The target is an alcohol dehydrogenase-like N-terminal domain-containing protein from Bilateria. Its site combines hydrophobic side chains on strands with surrounding loops that offer polar side chains and exposed backbone.

Target sequence: MLGRTMRAILIKEFGDASVCKLVKDVSIPEIQSKELLIRVHAAGVNPVDTYIRSGTYSRRPNLPYIPGLDSGGVVEKVGQDVKNFKAGDRVFTVNTVTGSYADYCVARSDFTFHLPANVSFEEASGLGLPYFTAYRALFIK

Starting nanobody: QLQLVESGGGLVQAGGSMRLSCAASRNIFSDFAGWHRQAPGKQRELVAKILFEFTSYADSVKGRFTISRDNTKNTVYLQMNSLKVEDTAVYYCAAYDISIGGTYWGQGTQVTVSS

Modelled complex:
Amino acid sequence: MLGRTMRAILIKEFGDASVCKLVKDVSIPEIQSKELLIRVHAAGVNPVDTYIRSGTYSRRPNLPYIPGLDSGGVVEKVGQDVKNFKAGDRVFTVNTVTGSYADYCVARSDFTFHLPANVSFEEASGLGLPYFTAYRALFIK
Amino acid sequence: QLQLVESGGGLVQAGGSMRLSCAASRNIFSDFAGWHRQAPGKQRELVAKILFEFTSYADSVKGRFTISRDNTKNTVYLQMNSLKVEDTAVYYCAAYDISIGGTYWGQGTQVTVSS
Repeated sequence: MLGRTMRAILIKEFGDASVCKLVKDVSIPEIQSKELLIRVHAAGVNPVDTYIRSGTYSRRPNLPYIPGLDSGGVVEKVGQDVKNFKAGDRVFTVNTVTGSYADYCVARSDFTFHLPANVSFEEASGLGLPYFTAYRALFIK
Repeated sequence: QLQLVESGGGLVQAGGSMRLSCAASRNIFSDFAGWHRQAPGKQRELVAKILFEFTSYADSVKGRFTISRDNTKNTVYLQMNSLKVEDTAVYYCAAYDISIGGTYWGQGTQVTVSS
């Protein structure tokens, strides 16, 4: 069968914002048994994304990579062991398995929530890591 | 080091109520926490999870159990109403670290529901 592709922001070298390149022929990732494939409507912009892109974060991704750790979107498909989500569900997820600056991303089902009807994807995608990172910096130290 | 300590378990009659508490030695419950349970001979299962204002429940406990937290006390709660014998299990508190994808577990507290 034909391999499906998607658009994604691809980073091939660490640096400033200029290293983010839109690429149109990235393979849509496969999912594991407890994972979801999400059709991304919104991706969170997090301060940690900047640290990772610049190469100053303690854990460096393998190059090339797709940035973004949070997503709001619609479930495209589910792994065989996923019981609480189905295709078409509006969801948000945190700490995505693959980068969320793409048409599709992979998420863990245990880190994914159904999105209430009155919450937009954009509102949901801003709730994850940026809030948690800021809270830890201000209040946990 | 981080420690999670569950309390509030014990023996309760079917139809009764019980509230479990989980206190953390550091303030890590502000965002993502949960309760799991393991009945004898069964795998550990998610019971409830909370992230910010969003909650999620296992189908078997919806409408009967409520997860909540008190950030001023570093404490997560599980209010269990209309308890059934099949709710008998060891209940475990979990704190999820979104930034690394890790999970911290408590030691568990026994809940026994008698008929």

All structures and binding effects here are computed rather than measured. Numbering is sequential along each chain, with no antibody scheme, and every mutation is in the binder.

Initially, binder F32, L51, F54, Y96 and I98 cover a patch formed by target F92, V94, F111 and F113. Binder K49 hydrogen-bonds to the backbone of target D110 and T112. Each candidate derives from the best design so far, called the parent sequence.

## Candidate 1

With S to H at position 30, K to Y at 49 and S to I at 99, predicted binding is far looser. No reliable pose emerges. Losing the lysine's backbone hydrogen bonds is a plausible cause, though its effect is not isolated.

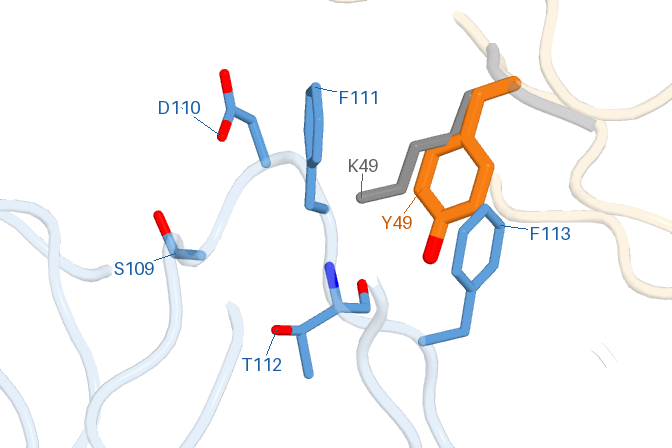
K to Y at 49, overlaid on the parent pose near target D110 and T112, with the old side chain gray, the new orange and target residues blue. Here and below, any dashes link polar atoms that lie close in one sampled model; a bond that most other predictions lack is treated as absent in the text.

## Candidate 2

Changing N to M at position 27, D to Y at 31, F to R at 32 and I to L at 100 seems to hurt predicted binding badly. The binder cannot be placed confidently. Arginine probably suits target F111 and F113 poorly, bringing charge where an aromatic ring rested.

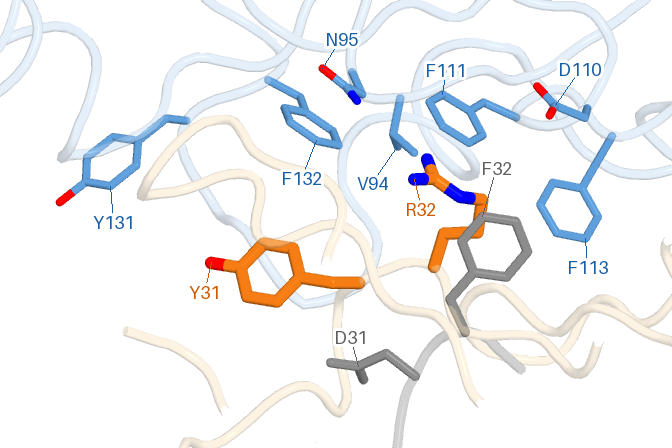
F to R at 32 and D to Y at 31, with target F111, F113 and F132.

## Candidate 3

The variant with S to G at position 30, I to F at 50, F to Y at 54 and I to L at 98 shows reduced predicted binding. Position 30 loses target Y135, position 54 loses target F113, and position 98 trades target F132 for F111. Sparser packing may explain the decline.

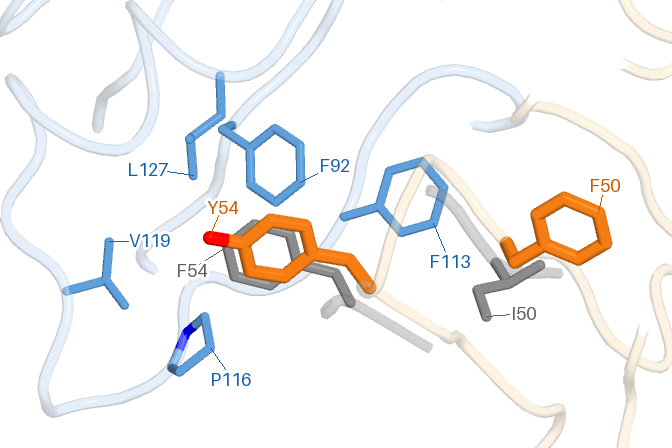
F to Y at 54 and I to F at 50, with target F92, F113 and P116.

## Candidate 4

Together, L to I at position 51, F to R at 54 and Y to Q at 96 are expected to leave binding much weaker. The pose is unresolved, but two rings that covered target F92, F111 and F113 become polar side chains, probably sacrificing hydrophobic burial.

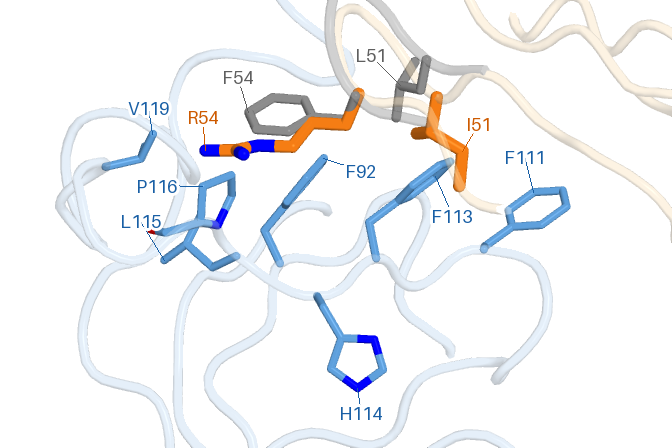
L to I at 51 and F to R at 54, overlaid on the parent pose near target F92 and F113.

## Candidate 5

With S to L at position 30, F to Y at 52 and G to R at 101, predicted binding roughly matches the parent sequence, which stays. Binder Y52 hydrogen-bonds to the backbone of target G128 and F132, and binder R101 to target N95. Lost contacts, from position 30 to target Y135 and from 101 to target R108, may offset these gains.

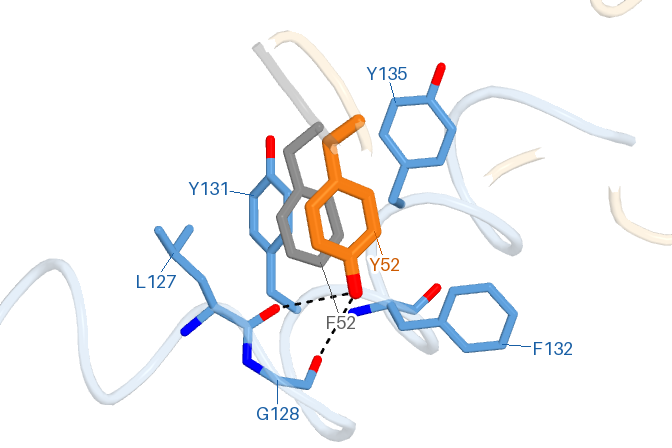
F to Y at 52, with target G128, Y131 and F132.

## Candidate 6

Changing D to A at position 31, F to D at 32, L to G at 51 and F to R at 52 sharply hurts predicted binding. No dependable pose results. Stripping away the leucine and replacing two rings with charges likely dismantles much of the hydrophobic face.

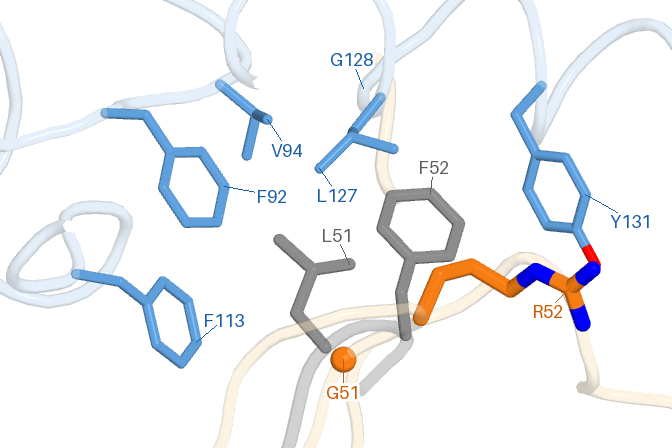
F to R at 52 and L to G at 51, overlaid on the parent pose near target F92, V94 and L127.

## Candidate 7

The variant with S to A at position 30, F to R at 32 and G to A at 101 shows greatly reduced predicted binding. Its placement is uncertain. Arginine beside target F111 and F113 is again a suspect, though it never appears alone.

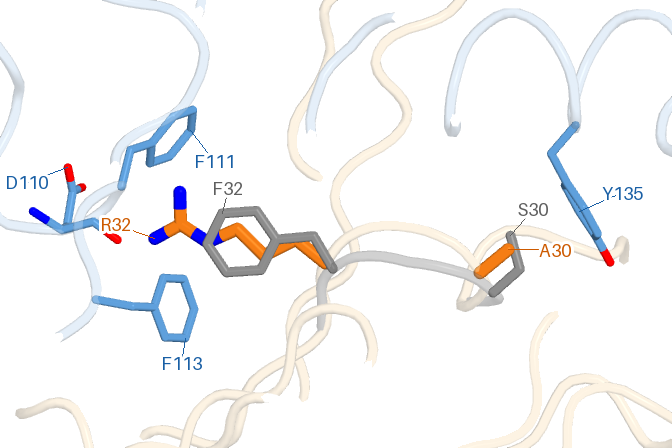
F to R at 32 and S to A at 30, overlaid on the parent pose near target F111, F113 and Y135.

## Candidate 8

Together, I to N at position 50, L to N at 51 and F to N at 52 are expected to leave binding far weaker. No clear pose is found. Small polar amides presumably cannot replace the nonpolar packing against target F92, V94, F113 and L127.

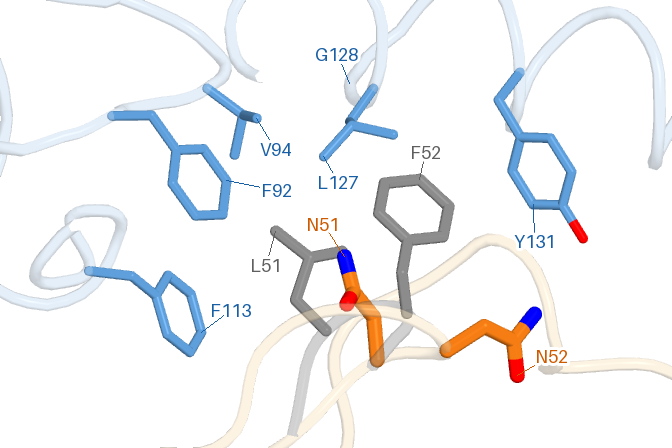
L to N at 51 and F to N at 52, overlaid on the parent pose near target F92, F113 and L127.

## Candidate 9

With S to T at position 30, D to M at 31 and F to L at 52, predicted binding is looser. Binder T30 and L52 reach target F132 as position 31 leaves it. Position 52 also loses target L127, and unchanged binder L51 loses target V94, suggesting poorer central packing.

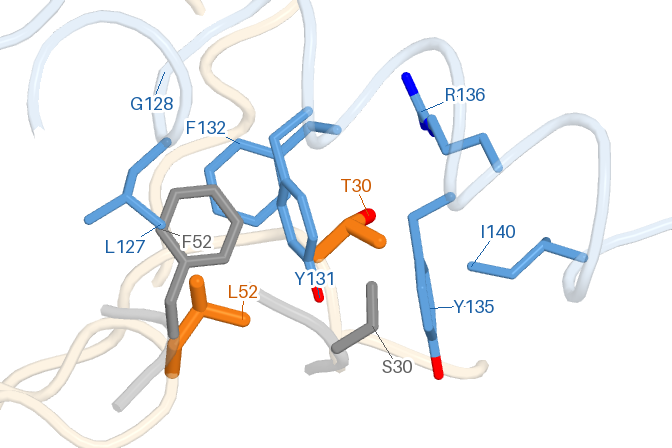
F to L at 52 and S to T at 30, with target L127, F132 and R136.

## Candidate 10

Changing S to Y at position 30, I to L at 50, F to M at 54 and S to K at 56 seems to hurt predicted binding severely, so the starting design remains the parent sequence. Without a trustworthy pose, one tentative explanation is the loss of the ring against target F92, F113, P116 and L127.

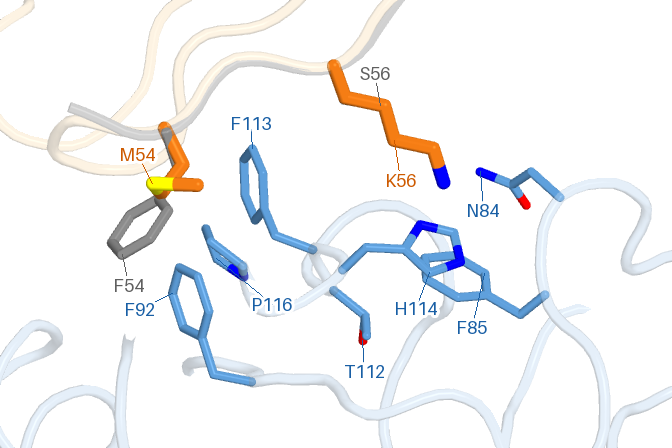
F to M at 54 and S to K at 56, overlaid on the parent pose near target F92, F113 and P116.

## Candidate 11

The variant with E to R at position 53, S to E at 56 and I to L at 98 shows improved predicted binding and becomes the parent sequence. Binder E56 keeps serine's contact with target F113 and adds hydrogen bonds to the side chain and backbone of target H114. Glutamate's longer reach plausibly helps, but the pose also shifts. Binder R53 only grazes target L127, while L98 trades target F132 for F111 and loses its backbone bond to target N95.

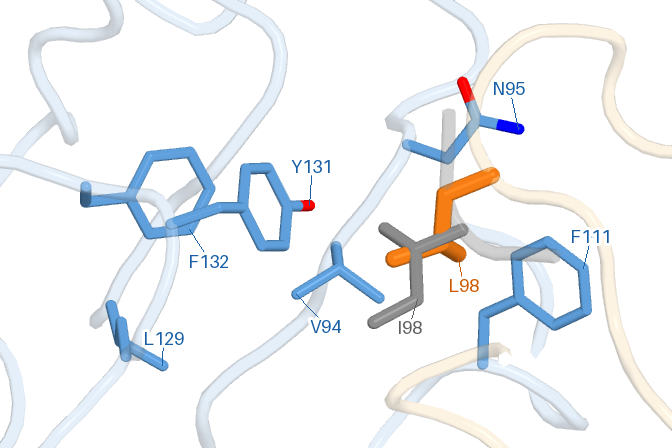
I to L at 98, with target V94, N95, F111 and F132.

## Candidate 12

Together, F to L at positions 32 and 52, Y to F at 96 and G to R at 101 are expected to leave binding tighter, and all four carry forward. The pose shifts again. Binder L32 keeps target F111 and F113 but loses V94, and binder L52 has no stable contact. Binder F96 adds target N95, while R101 rests against target L69 and hydrogen-bonds to N95. Binder framework residue L46 now meets target D110. These additions may outweigh the lost packing.

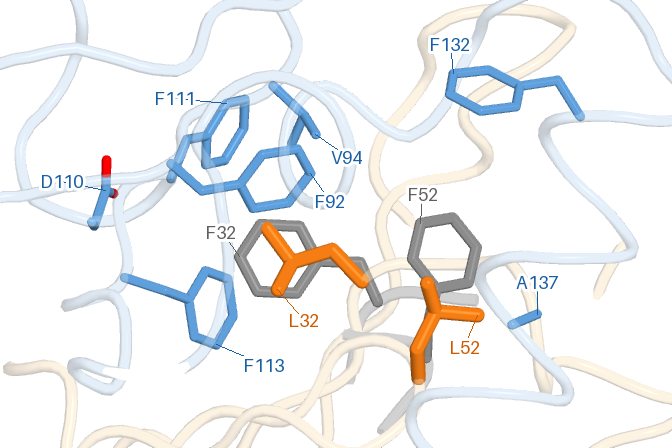
F to L at 32 and 52, with target V94, F111, F113 and F132.

## Candidate 13

With F to S at position 29, D to Y at 31 and A to V at 33, predicted binding is tighter, making this the parent sequence. None of these CDR1 positions touches the target consistently before or after, so their contacts do not explain the gain.

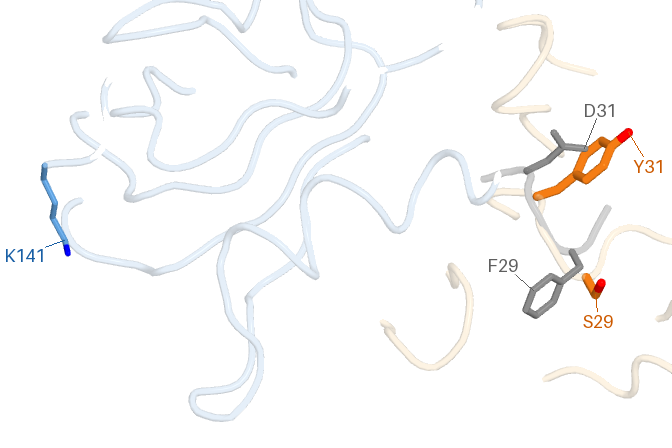
F to S at 29 and D to Y at 31, with target K141.

## Candidate 14

Changing L to V at position 52, E to R at 56 and F to L at 96 greatly hurts predicted binding. Binder R56 bonds to the backbone of target S109 and T112, where binder K49 loses its bonds, suggesting competition between positive side chains. The bonds to target H114 disappear, position 96 loses target F111, and position 52 moves from target L127 to G128.

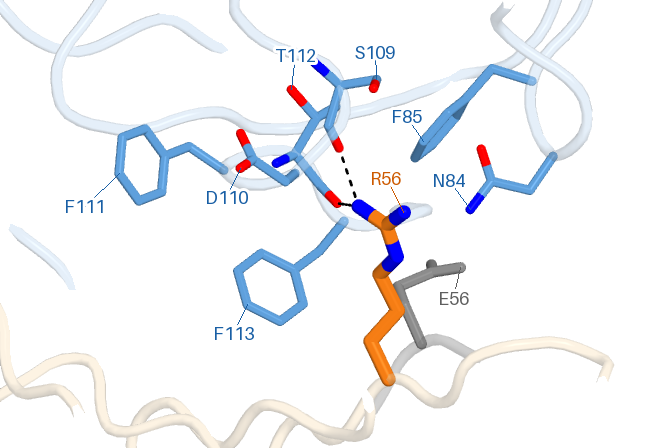
E to R at 56, with target F85, S109, T112 and F113.

## Candidate 15

The variant with E to H at position 56, L to I at 98 and S to F at 99 shows much reduced predicted binding. Binder H56 lies against target N84, F85 and F113 without bonding to H114. Binder I98 only brushes target V94, and F99 lacks serine's hydrogen bond to target Y131. A new bond from binder D59 to target N84 apparently cannot compensate.

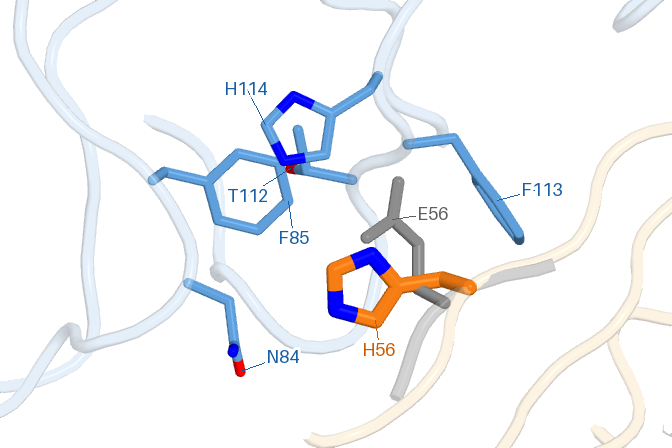
E to H at 56, with target N84, F85, F113 and H114.

## Candidate 16

Together, K to H at position 49, L to Y at 52 and E to M at 56 are expected to leave binding weaker. Binder H49 keeps the backbone bond to target D110 but loses those to S109 and T112. Binder M56 makes no bonds to target H114, and binder I100 loses its bond to target R59. These losses probably outweigh a new bond from binder Y52 to the backbone of target G128.

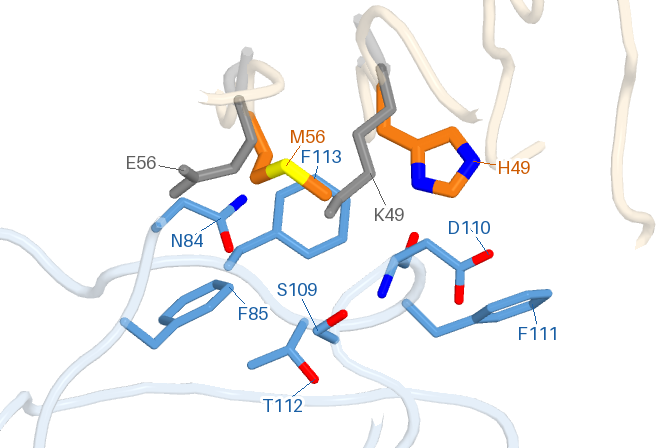
E to M at 56 and K to H at 49, with target S109, D110, T112 and F113.

## Final design and target preferences

Candidate 13 is the overall best, carrying the mutations of candidates 11, 12 and 13. Its predicted binding is far better than the starting design's, and its modelled interface is moderately confident.

Final sequence: QLQLVESGGGLVQAGGSMRLSCAASRNISSYLVGWHRQAPGKQRELVAKILLRFTEYADSVKGRFTISRDNTKNTVYLQMNSLKVEDTAVYYCAAFDLSIRGTYWGQGTQVTVSS

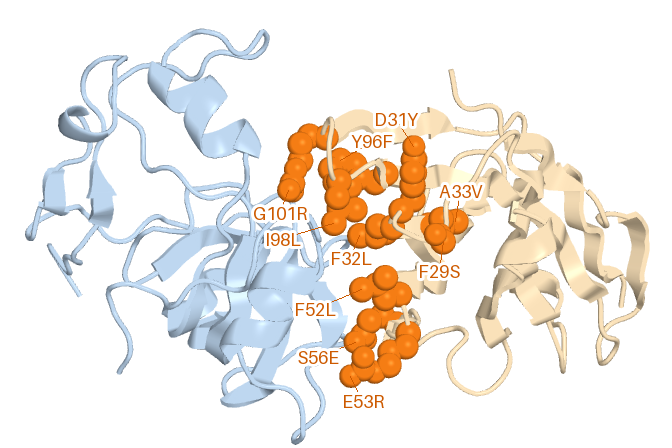
The final complex, with the target pale blue, the binder pale orange and side chains that differ from the start as orange spheres.

The predictions favor a hydrophobic center: binder L32, L51, F54, F96 and L98 over target F92, V94, F111 and F113. Beside it, they favor lysine at 49 for the backbone of target S109, D110 and T112, and glutamate at 56 for target H114. CDR3 supplies a polar rim, with S99 bonding to target Y131, the I100 backbone to target Y57 and R59, and R101 forming a salt bridge with target D70.

Leucine can replace phenylalanine at 32 and 52 in the final context. The predictions disfavor charged or strongly polar side chains at 32, 51, 52, 54 and 96, and every tested replacement of K49, F54 or E56. Because mutations always come in groups, each single-position preference remains an inference.